# Substitutions in a nanobody against an HPr family phosphocarrier protein

The target is an HPr family phosphocarrier protein from Desulfogranum marinum.

Target sequence: MSQVIASYNIGNSKGVHGRVATKLAEIALEFDVEVLIEHNGSQVSCDSILDVLSMALVHGSEVQVILSGEKARSALVEIGAVLTAENDP

Starting nanobody, numbered sequentially along the chain: QVQLVESGGGLVQAGGSLRLSCAASGLTISDNILGWFRQAPGKEREFVAAIDTDGSTQYADSVKGRFTISRDNSKNTQYLQMNSLKPEDTAVYYCAALRLYDGGPYDATLYWGQGTQVTVSS

Backbone model:
Amino acid sequence: MSQVIASYNIGNSKGVHGRVATKLAEIALEFDVEVLIEHNGSQVSCDSILDVLSMALVHGSEVQVILSGEKARSALVEIGAVLTAENDP
Amino acid sequence: QVQLVESGGGLVQAGGSLRLSCAASGLTISDNILGWFRQAPGKEREFVAAIDTDGSTQYADSVKGRFTISRDNSKNTQYLQMNSLKPEDTAVYYCAALRLYDGGPYDATLYWGQGTQVTVSS
Repeated sequence: MSQVIASYNIGNSKGVHGRVATKLAEIALEFDVEVLIEHNGSQVSCDSILDVLSMALVHGSEVQVILSGEKARSALVEIGAVLTAENDP
Repeated sequence: QVQLVESGGGLVQAGGSLRLSCAASGLTISDNILGWFRQAPGKEREFVAAIDTDGSTQYADSVKGRFTISRDNSKNTQYLQMNSLKPEDTAVYYCAALRLYDGGPYDATLYWGQGTQVTVSS
């Protein structure tokens, strides 16, 4: 029963593009968590890089992230750093 | 007003050890998820370690077995013990605190320190 939900604003000037999407998938694997991104009523799993890219998240987009797993709260630190950073991971 | 202040950085020979400290004011670390990141010259900032409120930890693969994150709630300070240091560990190290607010969905606030330089010479 380890689920957390947090809201972040996308800081990268290029939005959530391929390098960012790849990093999110890597974090999910590293922490052994499920990571979902929700924006404007659409929700996708970070396991699918193509699904993440399809959200077309741009700088300033507000997203909810929903993480599940034993290490979900700790993973949220790295997820937050990646999503709010101005530069690519 | 939240402030995180790192200390303990410096120059050390490969194989040596350093202990970084991150003293917090304006927040109570026992209520936060704490972490360390590092940024080497010309590289992006990368995750090093995190510790949750229940004491559970996570480490980047590159530092597992060599680094230990811990905290002392009575001193409102978190620590990164770095052993078996390698030249590849040379970076500016930043502490971080993630504040989650009760009542979902949470608004999350990620606070950063100013960084402390760690240089590992061969």

All structures and outcomes here are computed rather than measured, and may not reflect real binding.

Variant 1. With Q to H at binder position 58, in CDR2, predicted binding surpasses that of the starting sequence. Q58 lies against target F31 and K71. H58 keeps these contacts, reaches target E30 and forms a hydrogen bond to K71. The imidazole ring probably suits this site because it offers both a flat face and polar nitrogens. This variant becomes the parent sequence.

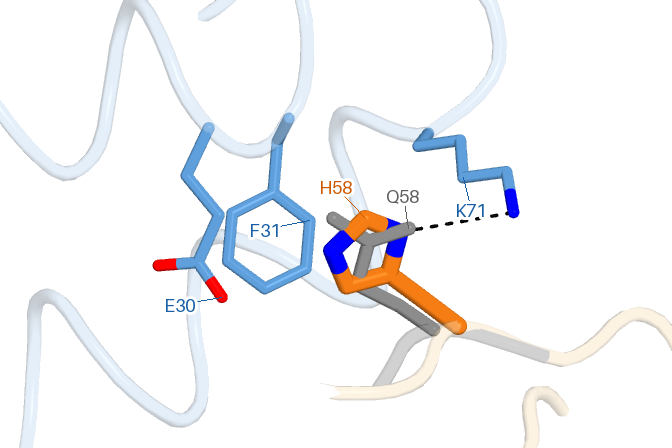
Q to H at position 58, with the old side chain gray, the new one orange, and target E30, F31 and K71 blue. Each close-up shows one of several predicted models, with close polar atoms joined by dashes; the discussion ignores those that don't recur across predictions.

Variant 2. The predicted effect of D to L at binder position 52, in CDR2, is strongly unfavorable for binding. D52 rests against target R73 and forms a salt bridge with it. The variant cannot be placed reliably on the target. Leucine is similar in shape but uncharged, so loss of the ion pair is the likely cause. D52 is retained.

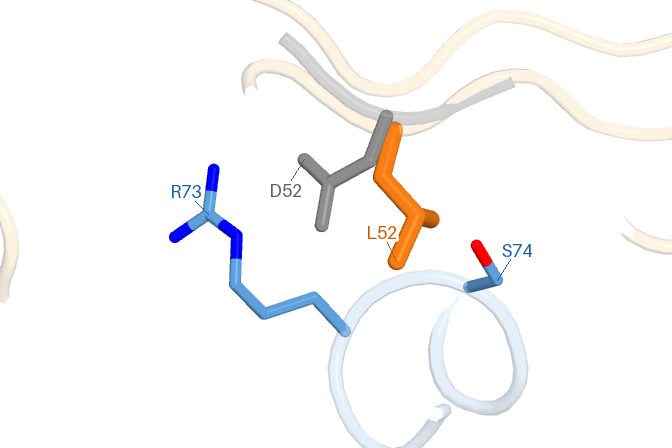
D to L at position 52, overlaid on the parent pose, with target R73 and S74.

Variant 3. After A to L at binder position 50 (CDR2) and D to N at position 107 (CDR3), modelled binding deteriorates. A50 only grazes target S74, whereas L50 presses against S74 and V77. N107 removes a negative charge near target E62 and makes marginal contact with S7 and E62. Elsewhere, binder F47 loses target F31, and binder H58 loses target E30. The larger leucine may shift the interface, but the substitutions are not tested separately, and neither is kept.

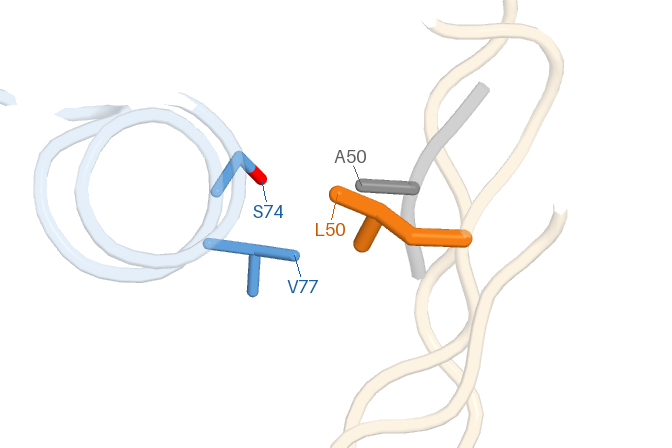
A to L at position 50, with target S74 and V77.

Variant 4. Together, I to L at binder position 29 (CDR1) and D to R at position 102 (CDR3) make for a better predicted binder. Neither position touches the target consistently before or after, so the contacts do not explain the gain. An effect on loop shape or overall charge is possible. Both substitutions enter the parent sequence.

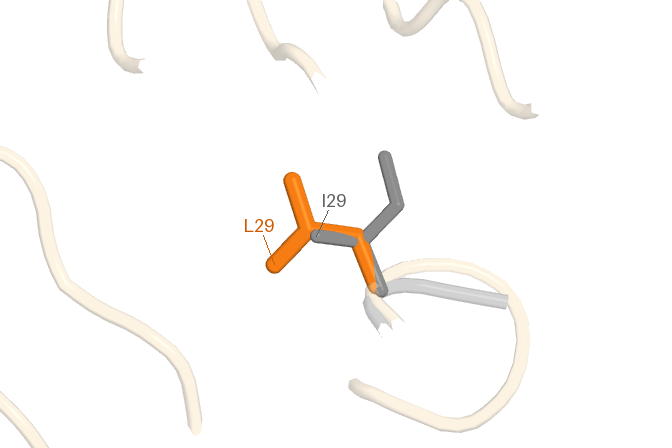
I to L at position 29, with no target residue close enough to be drawn.

Variant 5. In the presence of H to Q at binder position 58 and R to D at position 102, computed binding appears greatly diminished. Both restore starting residues. Q58 stays against target F31 but loses E30 and K71, including the hydrogen bond. Position 102 has no stable target contact with either side chain. The thinner contact at 58 may contribute, although this pair alone cannot apportion the loss. The parent sequence stands.

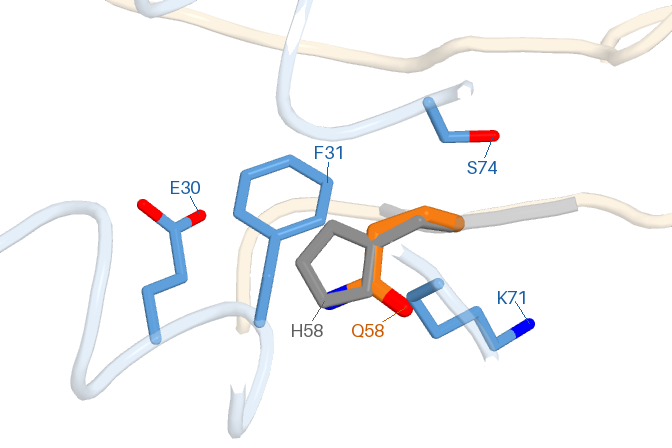
H to Q at position 58, with target E30, F31, K71 and S74.

Variant 6. In the modelled complex, the variant with A to L at binder position 108, in CDR3, binds much less favorably than the parent sequence. A108 lies against target Y8 and shares a main-chain hydrogen bond with target S7, both in a β-strand. With leucine, no dependable arrangement of the complex emerges. A bulky side chain probably prevents the close approach that backbone pairing requires. A108 stays.

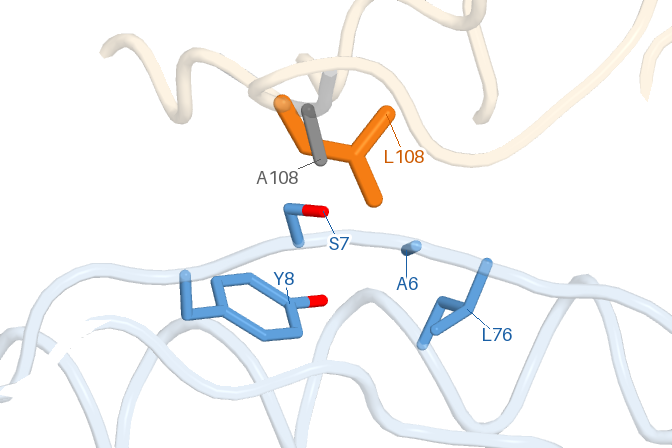
A to L at position 108, with target A6, S7, Y8 and L76.

Variant 7. With H to Q at binder position 58 alone, predicted binding trails that of the parent sequence. Here Q58 touches target F31 and K71 and hydrogen bonds to K71 and the E30 backbone. Hydrogen bonding therefore does not explain the preference for histidine, whose ring may simply fit better against E30 and F31. The loss is smaller than in variant 5, suggesting that R102 also matters. H58 is retained.

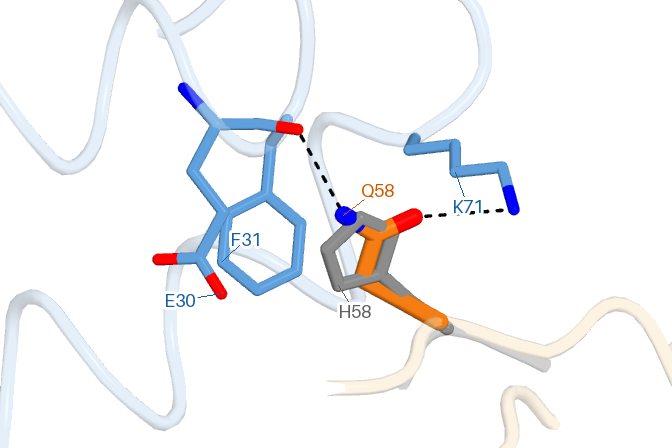
H to Q at position 58, with target E30, F31 and K71.

Variant 8. The computed effect of A to P at binder position 108 is strongly unfavorable for binding. The binder's placement becomes uncertain, so the contacts of A108 with target S7 and Y8 cannot be confirmed for proline. Proline has no backbone NH and restricts the main chain. Like leucine, it plausibly disturbs pairing with the target strand, though by a different route. It is not adopted.

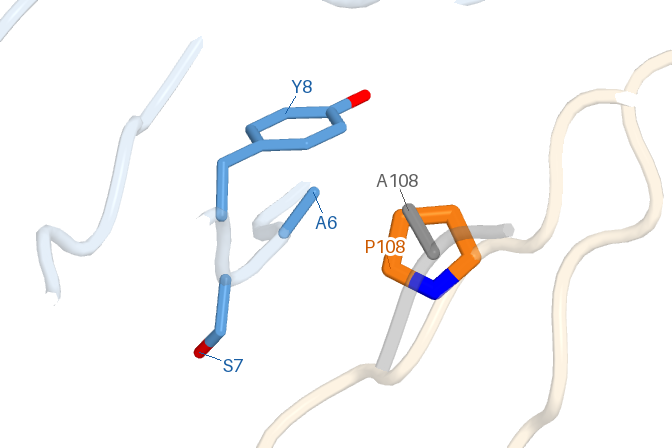
A to P at position 108, with target A6, S7 and Y8.

Variant 9. After I to E at binder position 33, in CDR1, predicted binding deteriorates sharply. I33 sits against R73 and V77 on a target helix, and the variant yields no trustworthy complex. Although glutamate could in principle pair with R73, it would place a charge beside the nonpolar V77 and near binder D52's share of that arginine. The site appears to need a hydrophobic side chain, and I33 stays.

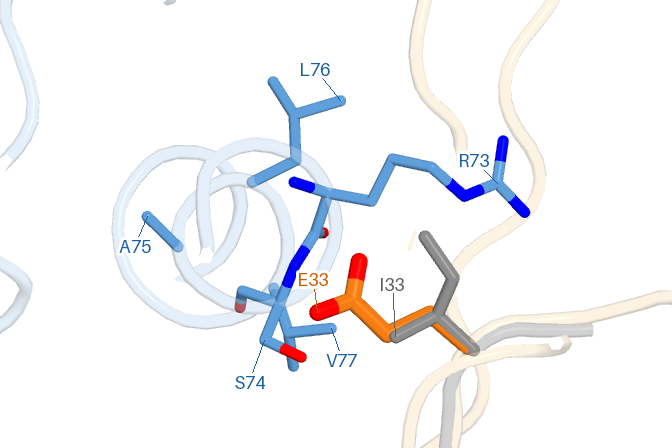
I to E at position 33, overlaid on the parent pose, with target R73, S74, A75, L76 and V77.

Variant 10. Against this target, L to I at binder position 98, in CDR3, makes for a far worse predicted binder. L98 meets L76 and V77 on the same target helix, whereas the isoleucine variant has no well-defined binding position. The two side chains are equal in size and similarly hydrophobic, but isoleucine branches nearer the backbone. Shape therefore seems to matter here. L98 is kept.

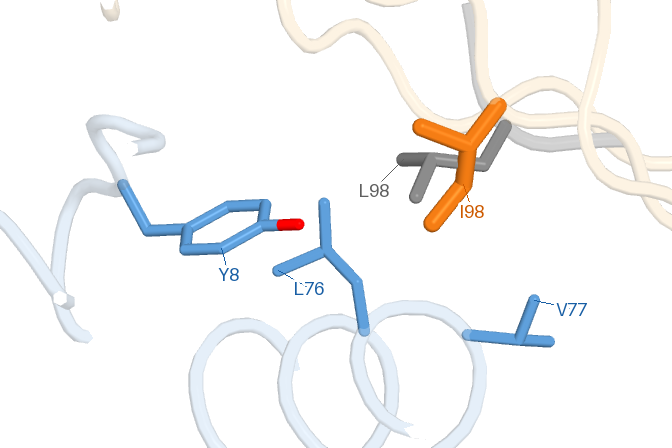
L to I at position 98, with target Y8, L76 and V77.

Variant 11. In the presence of D to R at binder position 107, modelled binding appears enhanced. D107 sits close to the like-charged target E62. R107 removes that pairing and only brushes target S7, with no salt bridge evident. Relief of repulsion is the likely benefit. Asparagine also removes the charge in variant 3, where L50 may mask any gain. R107 joins the parent sequence.

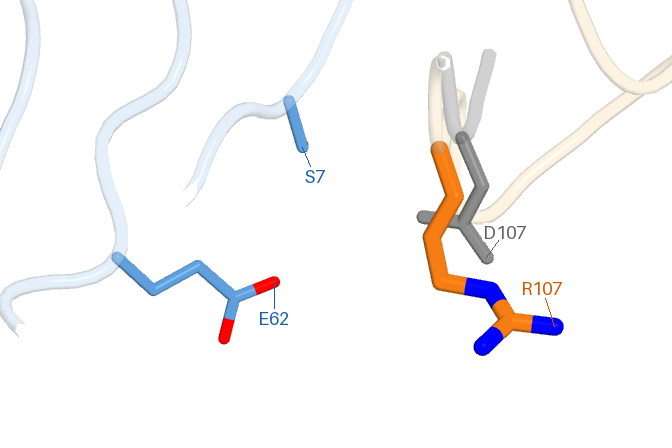
D to R at position 107, with target S7 and E62.

Variant 12. The variant with H to Y at binder position 58 and L to I at position 100 (CDR3) is predicted to bind much less favorably than the parent sequence. In the parent, H58 engages target E30, F31 and K71, and L100 touches target L76. The variant's orientation on the target is unresolved. Tyrosine may be too long for its site, or isoleucine may fit L76 poorly, but the two cannot be distinguished. Neither is carried forward.

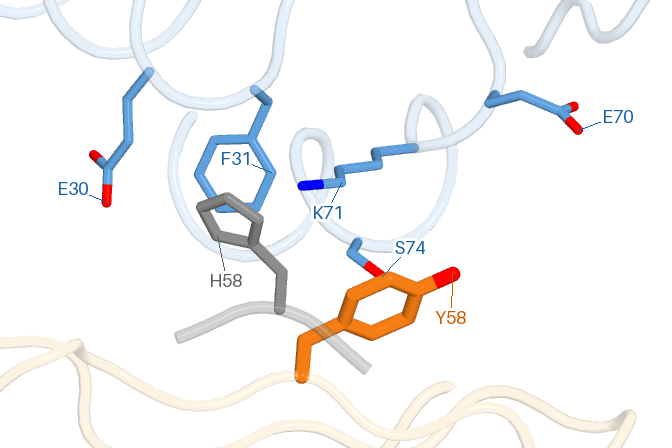
H to Y at position 58, with target E30, F31, E70, K71 and S74.

Variant 13. With L to P at binder position 98, computed binding falls far short of that of the parent sequence. In the current parent, L98 contacts target Y8 as well as L76 and V77, bridging strand and helix. No reliable complex is obtained with proline, which has less reach and may distort the base of CDR3. As with isoleucine, the result suggests a need for leucine's particular shape. L98 remains.

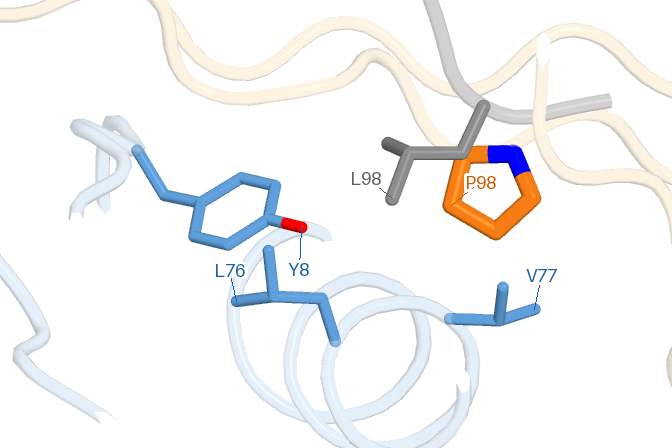
L to P at position 98, overlaid on the parent pose, with target Y8, L76 and V77.

Variant 14. The combined predicted effect of L to I at binder position 98 and Y to M at position 106 (CDR3) is strongly unfavorable for binding. I98 keeps target L76 and V77 but no longer reaches Y8. M106 preserves the main-chain hydrogen bond to target S7 but loses the tyrosine's contact with target I5. Since I98 alone is strongly unfavorable in variant 10, it could account for the loss, and the role of M106 is unknown. Neither is kept.

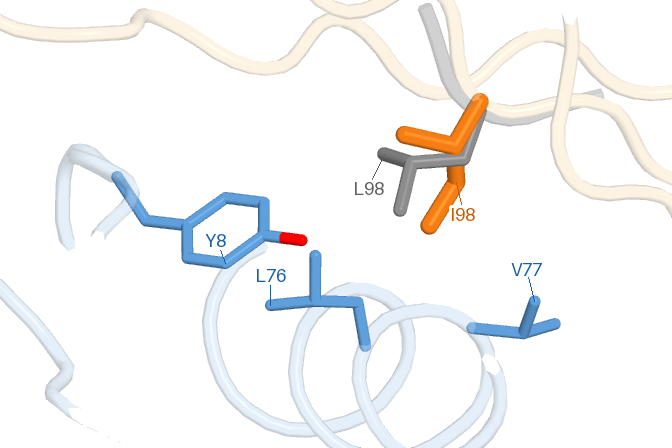
L to I at position 98, with target Y8, L76 and V77.

Variant 15. After A to L at binder position 108, now alongside R107, modelled binding deteriorates severely. As in variant 6, a parent anchored to target S7 and Y8 through A108 gives way to a variant with no settled placement. The neighboring arginine evidently does not offset the presumed crowding at the strand. A108 is retained.

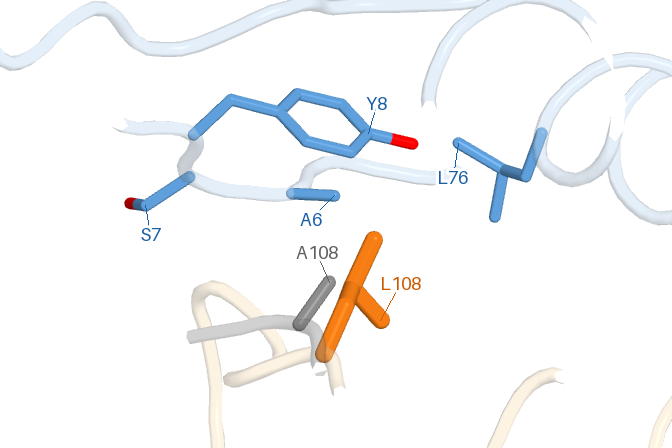
A to L at position 108, with target A6, S7, Y8 and L76.

Variant 16. D to W at binder position 52 makes for a far worse predicted binder, again without a dependable complex. Tryptophan can stack against arginine, but it cannot replace the salt bridge from D52 to target R73, and it needs much more room. Leucine and tryptophan differ greatly in size yet fare alike, which points to the missing negative charge. D52 stays.

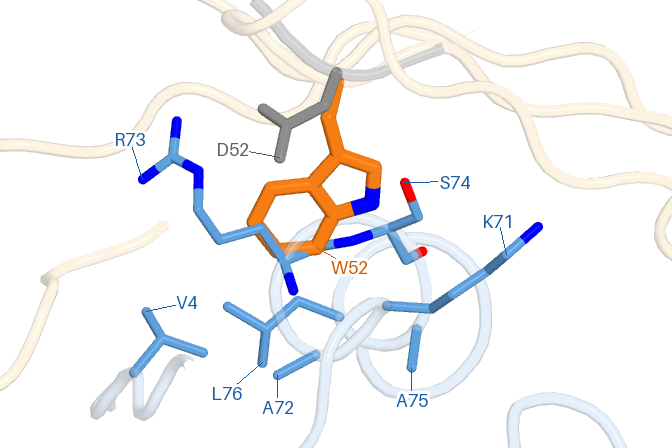
D to W at position 52, overlaid on the parent pose, with target V4, K71, A72, R73, S74, A75 and L76.

Variant 17. In the presence of Y to G at binder position 106, predicted binding appears essentially unaffected. G106 gives up the contact with target I5 but keeps the main-chain hydrogen bond to target S7. This position thus seems to act mainly through its backbone, which also makes I98 the likelier cause of the loss in variant 14. With no clear gain, the parent sequence keeps Y106.

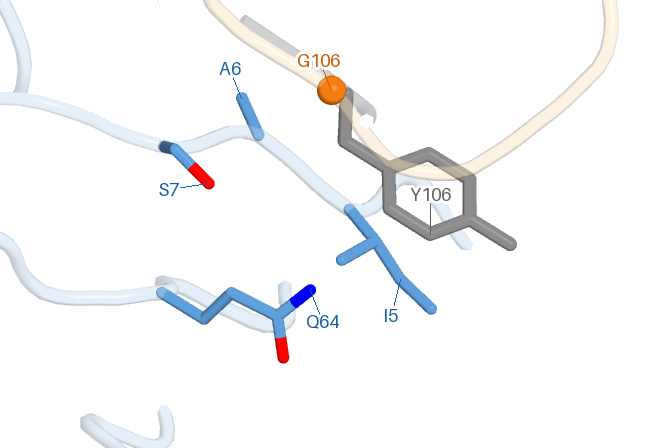
Y to G at position 106, with target I5, A6, S7 and Q64.

The best design overall is variant 11, which carries I to L at position 29, Q to H at 58, and D to R at both 102 and 107. Its interface is modelled with confidence, and it is predicted to bind far better than the starting nanobody.

Final sequence: QVQLVESGGGLVQAGGSLRLSCAASGLTLSDNILGWFRQAPGKEREFVAAIDTDGSTHYADSVKGRFTISRDNSKNTQYLQMNSLKPEDTAVYYCAALRLYRGGPYRATLYWGQGTQVTVSS

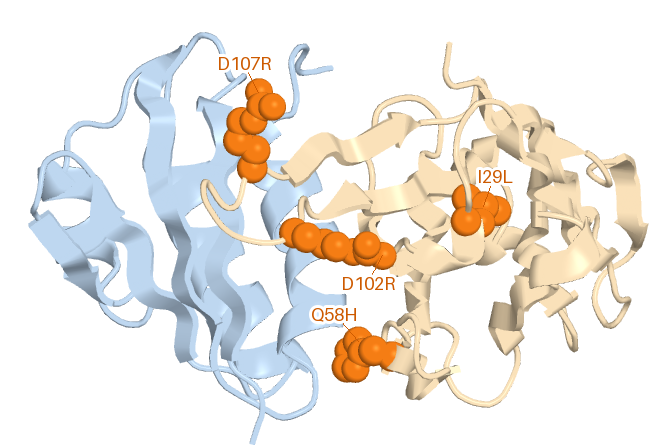
The final complex, with the target pale blue, the binder pale orange and side chains that differ from the start as orange spheres.

The predictions favor a binder that covers the target helix from R73 to A81 while pairing with the strand at S7. On the helix, they favor a negative charge at binder position 52 for target R73, hydrophobic isoleucine at 33 for R73 and V77, and leucine at 98 for Y8, L76 and V77. Binder L100 and L110 and framework residues F37, F47 and W112 extend this largely nonpolar surface, although none is varied alone. At binder position 58, histidine is preferred to glutamine for target E30, F31 and K71.

Along the strand, the predictions favor an intact binder backbone at 106 and 108, with a small alanine at 108, while the side chain at 106 appears dispensable. Arginine is preferred to aspartate at 107, near target E62, and probably at 102 for reasons the contacts do not reveal. The substitutions to avoid are nonpolar residues at 52, glutamate at 33, isoleucine or proline at 98, and leucine or proline at 108.